# Designing a Binder for a Mixed Basic and Greasy Surface on RNA Exonuclease 4

The target is RNA exonuclease 4 from Prymnesiales. The site poses a problem of mixed chemistry: a stretch rich in arginine and lysine lies beside a greasy patch with an exposed tyrosine, and acidic residues are scattered around both. A binder must offer negative charge to one part and nonpolar surface to another, without setting its own acids against the target's. The structures and the verdicts on binding below all come from computation; nothing here was measured.

Target sequence: MRRPAPLGENKEVTRVLAIDCEMVGSGPLGMDSRLASVSVVNADGNQVYFSYAVGTRPVTDYRTKYSGITPELLEGAPPISQVQQEVASLLHGKLVVGHGLENDFKALGYFHPRILTRDTAHDLPRLLSRAGRPRKLRRITWEFLGLTIQDGEHDPLEDARAALLLYLRYQSDFEALAEARKKDHAQDTPSSPVVALPTEGLVGVPKVGDPSGLASGKKQQ

Starting binder sequence: DDEDDDDEEEEKLLIELIEELARKLKEMAKKFLKNPEDRKEFEKEVSDEAKELKEEIDDDDDFDVDPDYIYERMKKVYKKFLKKQQ

Predicted complex (target, then binder):
């Protein structure tokens, strides 16, 4: 059974990063979703950040059946504010890839600029259902990459790596749509504040030691 | 085969989560909402949201619904309980 694997040996932070977050519940009935772990991989799919996180309020529902998070895993974990700050600093100015990233950014207390966001759940029509709805990461990873994820033991890096690999396989398509959305979105106000980066920061920046192929504002519509 | 079985098991877990949260919200209403009209209205809102969520799961088994989505949807109903408690 083939699982997502790293593409190379680069262990450095790259211009493309993929993330995945897991949540636990706090407050009444465990309904307040709260960050419990963050996984970040670089353009080779190698870990560049991982941490558990604990808030100041007690966990009232670990959601273990779904999150894989147990009380033991959170023992000694850093404060959530520290993790949020470290991740925000890491992601600043980077092209961030993930699946259903709105929830991840909400948990991180940070909304990454839309022009630097690539969401395998929403951005590329090929990955959507016929009705235009998001598809499960496990299903599109199998269908488009022939790779298995979420089979048995929970691996915190596996989902981030799968989203990265989907992005890389269809990178030209993702980038063409992002350029088209930039032209349309110049007239729209986002529902949340975003940190705008100059488009020039993405245009033609050569990869330094990064095989991801993150290139170029020369994309056409 | 194995992929189909995993999807059915996941759907069962999500439905169980919806029903558990709905039950707990209704128990909370019985315990803490003293006005019978407020209690009936709130319990109906809980039942309506639970039904809608189940229909979304049943309508498209490939749709990316996860536990966080369910918690967020039911939290909106919980906020109405807080307003009725004033």
């Amino acid at each position: 059974m083939r699982r997502p694997a790293p593409l190379g040996e680069n262990k450095e932070v790259t211009r493309v990063l993929a993330i995945d977050c897991e949540m636990v519940g706090s407050g009444p009935l465990g309904m307040d979703s709260r960050l419990a772990s963050v996984s970040v991989v670089n353009a080779d799919g190698n870990q560049v950040y991982f941490s558990y996180a604990v808030g100041t309020r007690p966990v009232t529902d670990y959601r273990t059946k779904y999150s894989g998070i147990t009380p033991e895993l959170l023992e000694g974990a850093p404060p959530i504010s520290q993790v949020q700050q470290e991740v925000a600093s890491l992601l600043h100015g980077k092209l961030v890839v993930g699946h259903g990233l709105e929830n991840d950014f909400k948990a991180l207390g940070y909304f990454h600029p839309r022009i630097l966001t690539r969401d395998t759940a929403h951005d590329l029509p090929r990955l959507l259902s016929r009705a235009g709805r998001p598809r499960k990461l496990r299903r599109i990873t199998w269908e488009f990459l022939g790779l298995t994820i979420q089979d048995g033991e929970h691996d915190p890096l596996e989902d981030a790596r799968a989203a990265l690999l989907l992005y890389l396989r269809y990178q030209s398509d993702f980038e063409a749509l992002a350029e088209a959305r930039k032209k349309d979105h110049a007239q729209d106000t986002p529902s949340s504040p975003v940190v705008a980066l100059p488009t020039e920061g993405l245009v033609g920046v050569p990869k330094v030691g990064d095989p991801s192929g993150l290139a170029s504002g020369k994309k056409q519509q | 085969d194995d992929e189909d079985d995993d999807d059915e098991e996941e759907e069962k877990l999500l439905i169980e989560l919806i029903e558990e949260l709905a039950r707990k919200l209704k128990e909370m209403a019985k315990k803490f909402l003293k006005n019978p009209e407020d209690r009936k209205e709130f319990e109906k809102e809980v039942s309506d949201e639970a039904k809608e969520l189940k229909e979304e799961i049943d309508d498209d088994d490939d749709f990316d619904v996860d536990p966080d989505y369910i918690y967020e949807r039911m939290k909106k109903v919980y906020k109405k309980f807080l307003k009725k408690q004033q």

The basic stretch of the target includes R133, R135, K136, R138 and R139. The greasy patch includes P28, L29, M31 and Y66, and nearby acids include E22, D32, D61 and D151. The binder is a small helical protein. Its helix 1 runs from the basic stretch to the greasy patch, helix 3 covers the greasy patch and its surroundings, and the loop before helix 3 lies along R133 to K136.

## D7E + L17Y + L21E

All three mutations are in helix 1. D7 forms salt bridges with the target's R138 and R139, L17 packs against Y66, and L21 packs against M31. Upon D7E + L17Y + L21E, the complex with the target is predicted to form less readily, so the starting design stands. E7 only grazes R139, Y17 makes light contact with D61, R63 and Y66, and E21 sits near D61. Putting an acid beside an acid probably hurts, but the three effects cannot be separated.

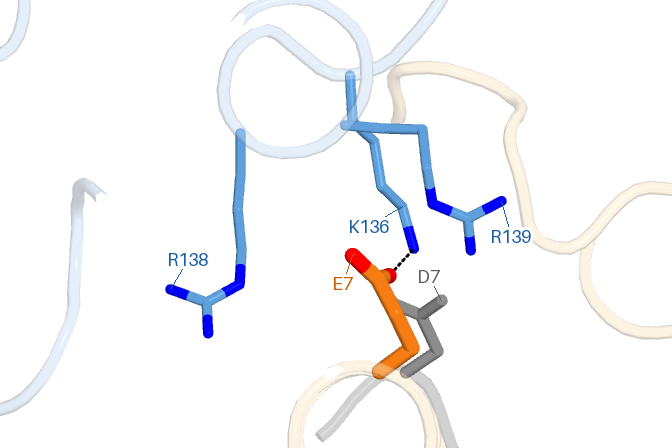
Close-up of D7E, with the old side chain in gray, the new one in orange and the target's K136, R138 and R139 in blue. Throughout, dashed lines are the polar contacts of just the one model drawn; some don't hold up in repeat predictions, and the text doesn't count them.

## E3L + P67E

E3, near the start of helix 1, makes only slight contact with the target's W142. P67, at the start of helix 3, packs against Y66. With E3L + P67E in place, the binder is predicted to outbind the best design so far, and both mutations are carried forward. L3 now packs against R138, R139 and W142, while E67 keeps the contact with Y66. The pose also shifts, and D4 gains a salt bridge with R139. Leucine's nonpolar surface likely suits W142, though the pair is not tested apart.

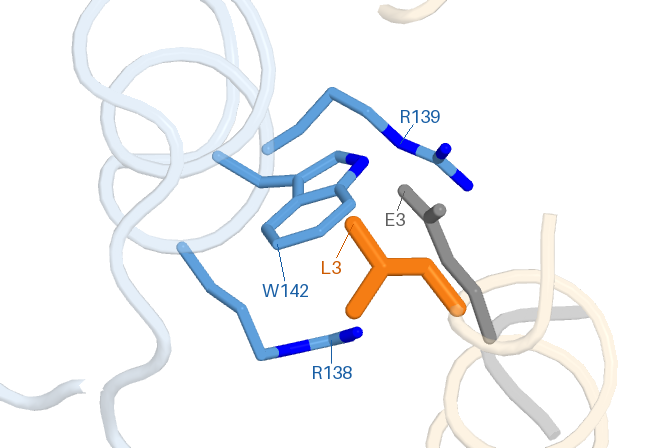
Close-up of E3L beside the target's R138, R139 and W142.

## L3D + M74L

This variant puts an acid back at position 3, where L3 packs against the target's R138, R139 and W142. M74, in helix 3, has only slight contact with M31. L3D + M74L is worth a look, because it is predicted to impair binding to the target; L3 and M74 stay. D3 finds no steady partner, L74 touches M31 as lightly as before, and D4 loses its salt bridge with R139. Aspartate is too small and polar to replace leucine's packing, which may explain the loss.

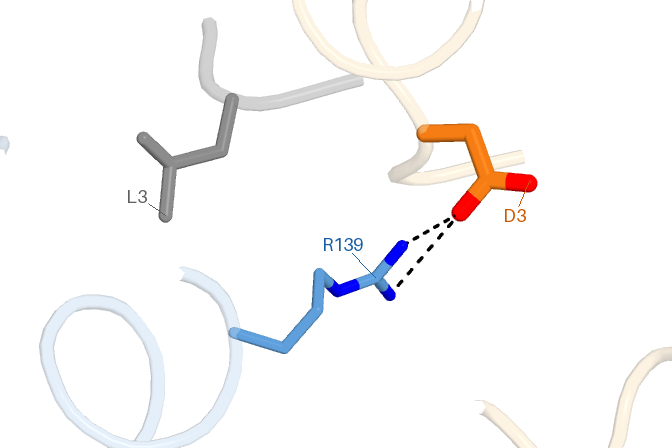
Close-up of L3D near the target's R139, with the old binder laid onto the new pose.

## D38N + F63V + D68L

D38, in helix 2, has no steady contact with the target. F63, in the loop, packs against R133 and P134, and D68, in helix 3, forms a salt bridge with R63. Upon D38N + F63V + D68L, the complex is predicted to form more readily, and all three mutations join the best design so far. N38 remains without a contact, V63 keeps only R133, and L68 packs against M23 and N103. Leucine's match with the nonpolar M23 is a plausible gain, but the credit stays shared.

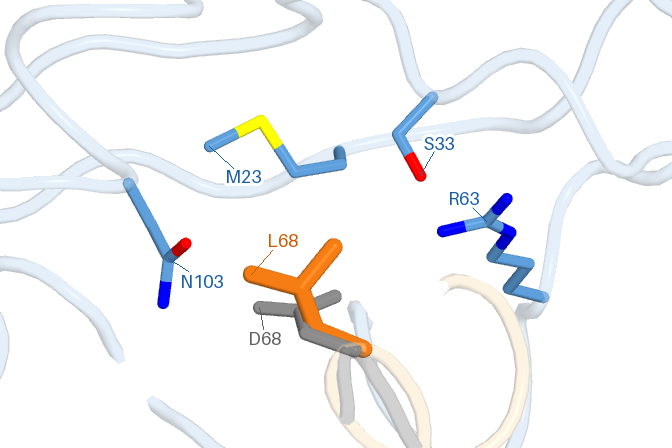
Close-up of D68L beside the target's M23, S33, R63 and N103.

## L14Y + E67K

L14, in helix 1, packs against the target's Y66. So does E67, which also lies near the like-charged E22. With L14Y + E67K in place, the binder is predicted to fall far behind the best design so far, and neither mutation is kept. Y14 has no steady contact. K67 still packs against Y66, yet Y71 loses G30 and M31, and E72 loses its hydrogen bond to S33. Tyrosine is bulkier and more polar than leucine, so it may not fit at position 14; the part played by K67 is unclear.

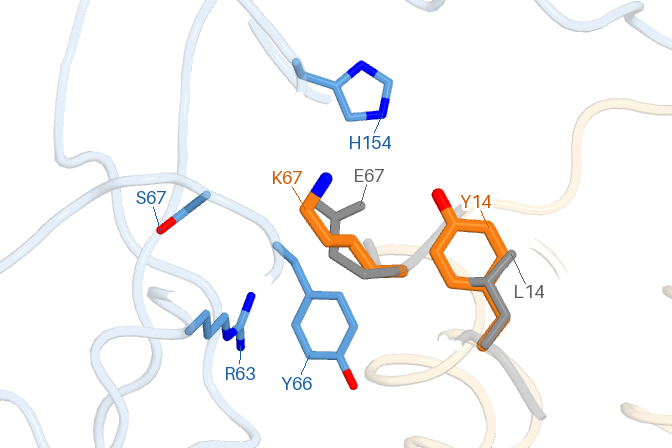
Close-up of E67K and L14Y near the target's R63, Y66, S67 and H154.

## E10F + L68N

E10, in helix 1, forms salt bridges with the target's K136 and R138, and L68 packs against M23 and N103. E10F + L68N is worth a look, because it is not predicted to move binding to the target appreciably; the best design so far is unchanged. F10 packs against Y66 instead, N68 keeps M23 and gains a hydrogen bond to R63, and D6 picks up a salt bridge with R138. These new contacts may make up for the ones given up.

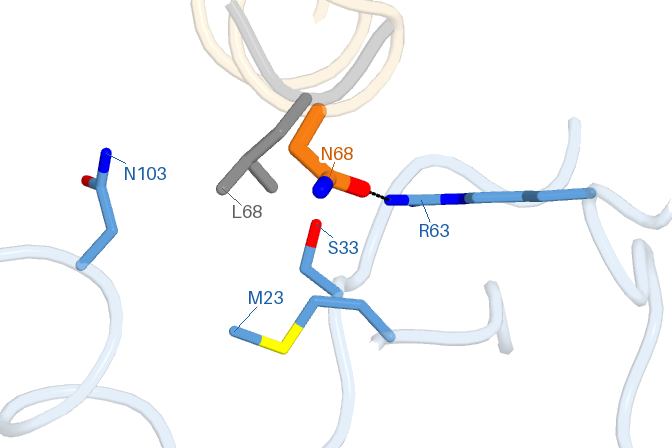
Close-up of L68N beside the target's M23, S33, R63 and N103.

## L13V + L25F + Y78L

L13 packs against the target's Y66 and makes a hydrogen bond to it through its backbone. L25 packs against L29 and M31, and Y78, in helix 3, against P28 and M31. Upon L13V + L25F + Y78L, the complex is predicted to form far less readily, and the original residues stay. V13, F25 and L78 all keep their packing partners, but the backbone hydrogen bond at position 13 is gone. Nearby, L14 loses Y66, K24 loses L29, and Y71 loses G30. These modest changes do not account for so large a drop.

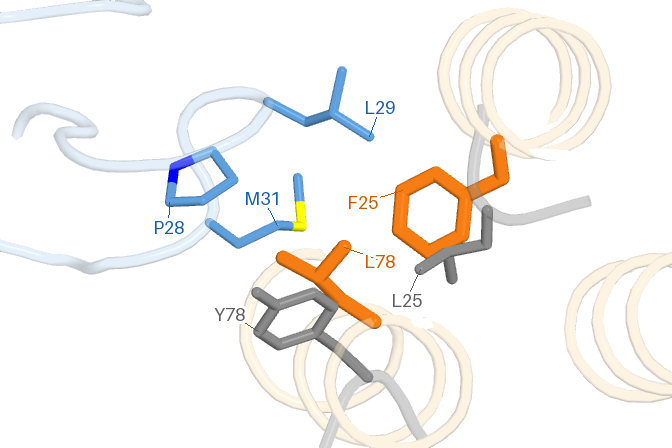
Close-up of Y78L and L25F against the target's P28, L29 and M31.

## D4E + L17Q

D4 forms a salt bridge with the target's R139, and L17 packs against Y66. With D4E + L17Q in place, the binder is predicted to underperform the best design so far, which keeps D4 and L17. E4 has no steady contact, although its charge is the same, so the longer side chain may be poorly suited here. Q17 still packs against Y66 and adds a hydrogen bond to it. D6 gains a salt bridge with R138, which evidently does not rescue the variant in the model.

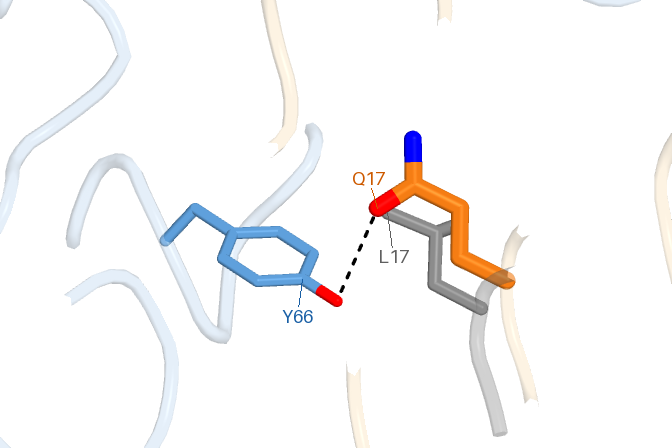
Close-up of L17Q beside the target's Y66.

## E10M + Y71H

E10 forms salt bridges with the target's K136 and R138. Y71, in helix 3, packs against G30, M31 and R63 and hydrogen-bonds to D61. E10M + Y71H is worth a look, because it is predicted to impair binding to the target; both original residues remain. M10 has no steady contact, and H71 keeps only R63. Histidine is smaller and more polar than tyrosine, which probably leaves the greasy patch less well covered. The share owed to M10 is unknown.

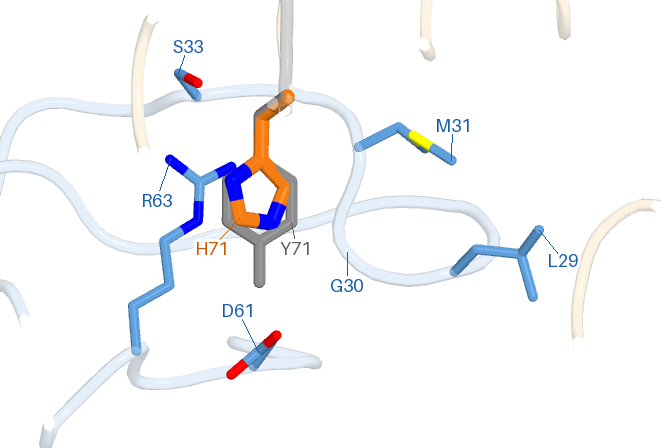
Close-up of Y71H near the target's L29, G30, M31, S33, D61 and R63.

## K24G + V65F

K24, in helix 1, packs against the target's L29, while V65, in the loop, has no steady contact. Upon K24G + V65F, the complex is predicted to form about as readily, and neither mutation is carried forward. G24 only brushes L29, as expected of a residue with no side chain, and F65 finds no partner. L14 loses Y66 and L25 loses M31, but D61 gains a backbone hydrogen bond to K136 and D62 packs against R135. Gains and losses may roughly balance.

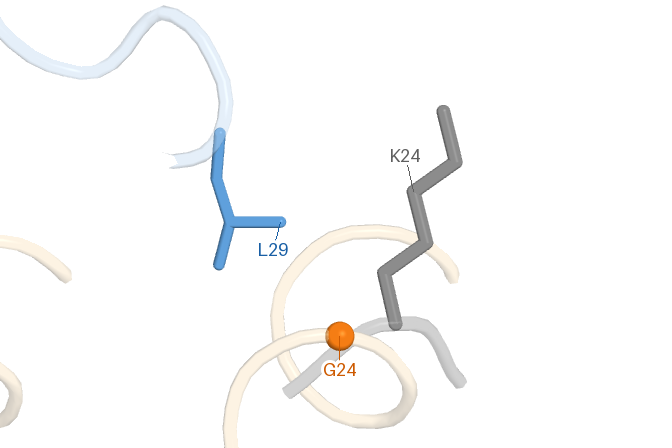
Close-up of K24G beside the target's L29.

## Y71E + E72Q

Y71 packs against the target's G30, M31 and R63 and hydrogen-bonds to D61. Its neighbor E72 hydrogen-bonds to S33 and forms a salt bridge with K106. With Y71E + E72Q in place, the binder is predicted to fall far short of the best design so far, and Y71 and E72 are retained. The model no longer settles on a trustworthy placement, so there are no new contacts to interpret. Replacing a large aromatic ring with an acid, in a spot close to D61, is a likely contributor.

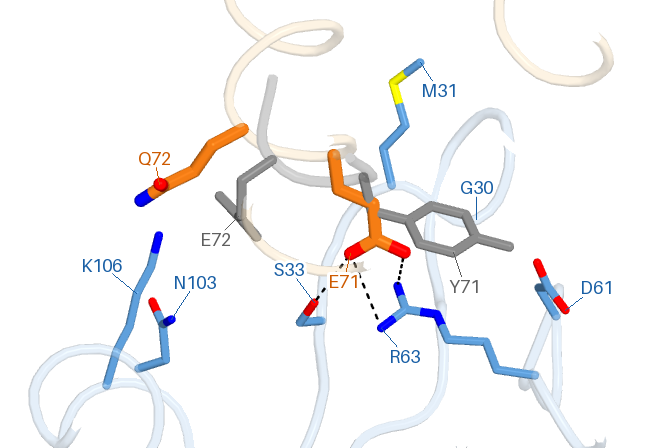
Close-up of Y71E and E72Q near the target's G30, M31, S33, D61, R63, N103 and K106.

## D62E + M74W

D62, in the loop, forms salt bridges with the target's R135 and R139, packs against R139, and shares a backbone-to-backbone hydrogen bond with K136. M74 touches M31 lightly. D62E + M74W is worth a look, because it is predicted to leave binding to the target about where it was; the best design so far does not change. E62 keeps both salt bridges but loses the backbone hydrogen bond and comes near E143. W74 still touches M31 only lightly. Keeping the negative charge at position 62 probably preserves most of its role.

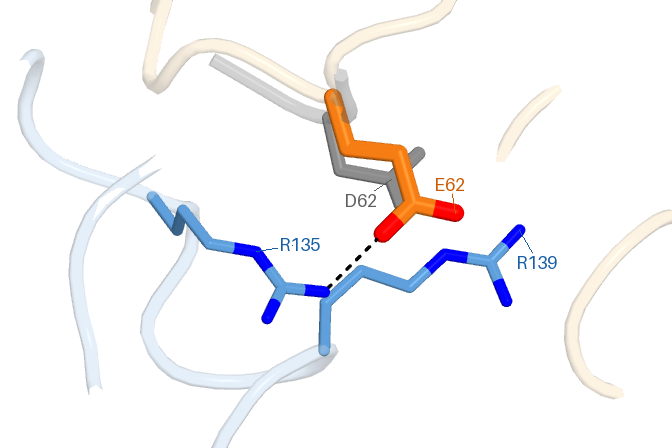
Close-up of D62E beside the target's R135 and R139.

## D6L + D61P

D6, in helix 1, lies near the target's like-charged D151, and D61, in the loop, packs against S129. Upon D6L + D61P, the complex is predicted to form more readily, and both mutations are carried forward. L6 packs against R138 and D151, while P61 makes a backbone hydrogen bond to K136. Removing a negative charge from the neighborhood of D151 may help, but this variant does not show which mutation matters more.

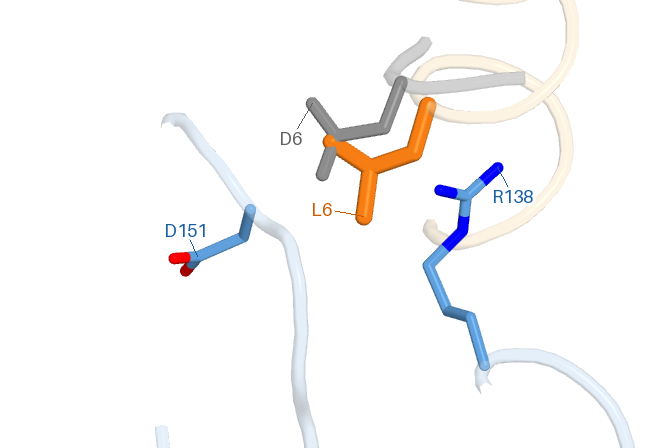
Close-up of D6L beside the target's R138 and D151.

## L3F + K75I

L3 packs against the target's R138, R139 and W142. K75, in helix 3, packs against M31 and forms a salt bridge with D32. With L3F + K75I in place, the binder is predicted to underperform the best design so far, so L3 and K75 stay. F3 keeps R139 and W142 but loses R138, and I75 keeps M31 but, being uncharged, cannot pair with D32. Y71 also loses G30, and E72 loses S33. The lost contacts fit the verdict without showing which mutation costs more.

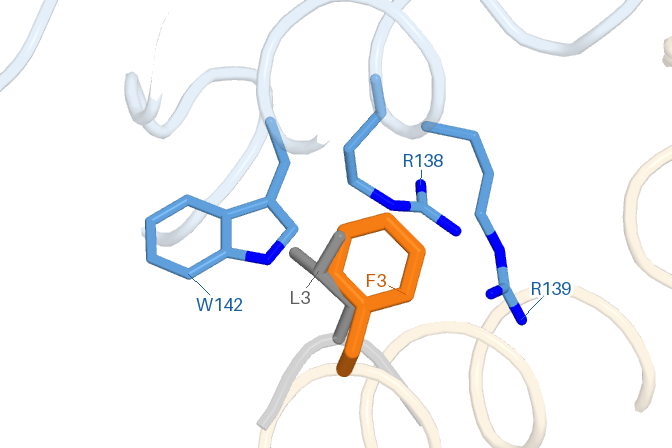
Close-up of L3F beside the target's R138, R139 and W142.

## L13M + K75F

L13 makes a backbone hydrogen bond to the target's Y66, and K75 again offers its packing against M31 and its salt bridge with D32. L13M + K75F is worth a look, because it is not predicted to shift binding to the target much; neither mutation is adopted. M13 packs against K65 and Y66, and F75 packs against M31 and D32. Elsewhere L14 loses Y66, Y71 loses G30, and Y78 loses M31. The nonpolar surface of F75 may offset the missing salt bridge.

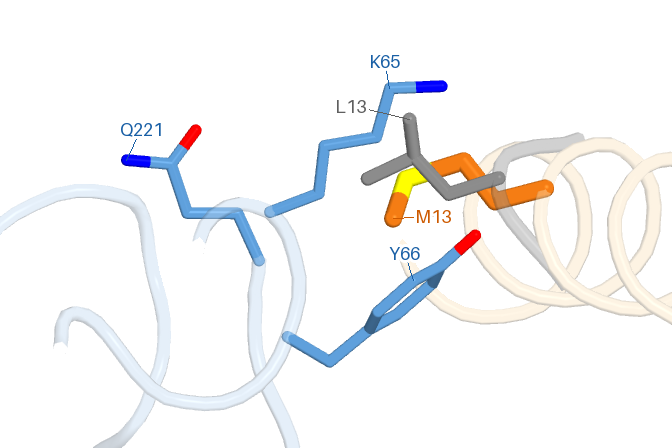
Close-up of L13M near the target's K65, Y66 and Q221.

## L6D + L17T

This variant restores the acid at position 6, where L6 packs against the target's R138 and D151, and also replaces L17, which packs against Y66. Upon L6D + L17T, the complex is predicted to form about as readily, and L6 and L17 are kept. D6 packs against R138 but again lies near D151, so attraction and repulsion may partly cancel. T17 trades packing for a hydrogen bond to Y66. L25 loses M31, and E72 loses S33.

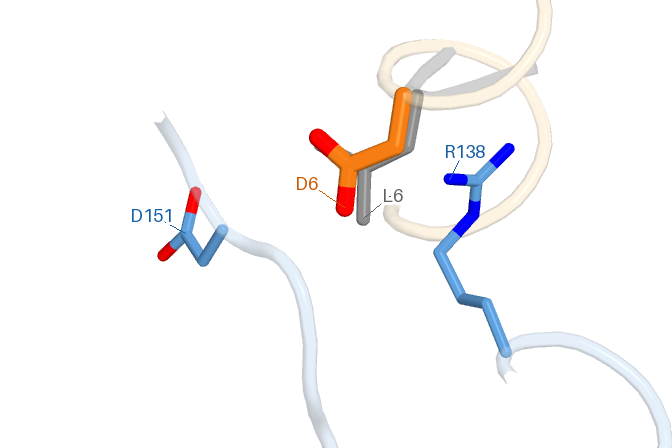
Close-up of L6D beside the target's R138 and D151.

## The Best Design

The overall best is the starting binder with E3L, D6L, D38N, D61P, F63V, P67E and D68L. It is predicted to bind far better than the start.

Final binder sequence: DDLDDLDEEEEKLLIELIEELARKLKEMAKKFLKNPENRKEFEKEVSDEAKELKEEIDDDPDVDVDELYIYERMKKVYKKFLKKQQ

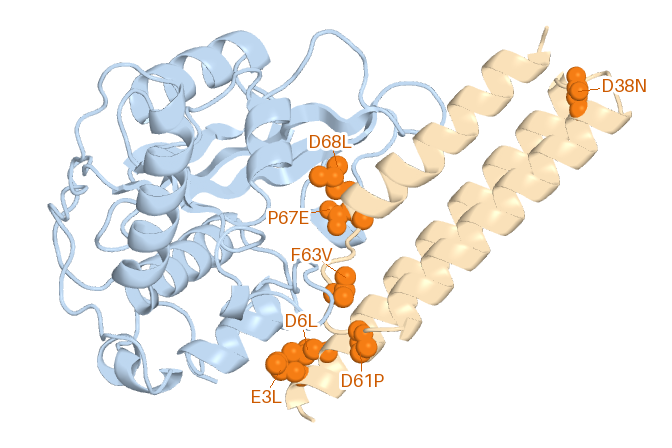
The whole final complex, with the target in pale blue, the binder in pale orange and the side chains that differ from the start as orange spheres.

## What This Target Wants from a Binder

Against the basic stretch, the predictions favor acids at positions 4, 7 and 62. Aspartate looks safer than glutamate at 4 and 7, though both swaps came with others; position 62 seems to accept either. Position 10 is less strict, since phenylalanine there came in a variant that held level. At position 3, leucine against W142 is favored, as the variants with aspartate and phenylalanine both fell behind.

Around Y66, L29 and M31, the predictions favor nonpolar side chains at 14, 21 and 25. Position 17 is less clear: tyrosine and glutamine came in weaker variants, threonine in an even one. Y71 is the residue to protect, because both variants that replaced it lost ground. Position 68 suits leucine and perhaps asparagine, position 75 lysine or perhaps phenylalanine, and position 24 looks forgiving.

The main thing to avoid is polar or charged residues where the binder must cover greasy surface. New acids near D61 also look risky. Near D151 the case is weaker, because aspartate at position 6 returned in a variant that held level.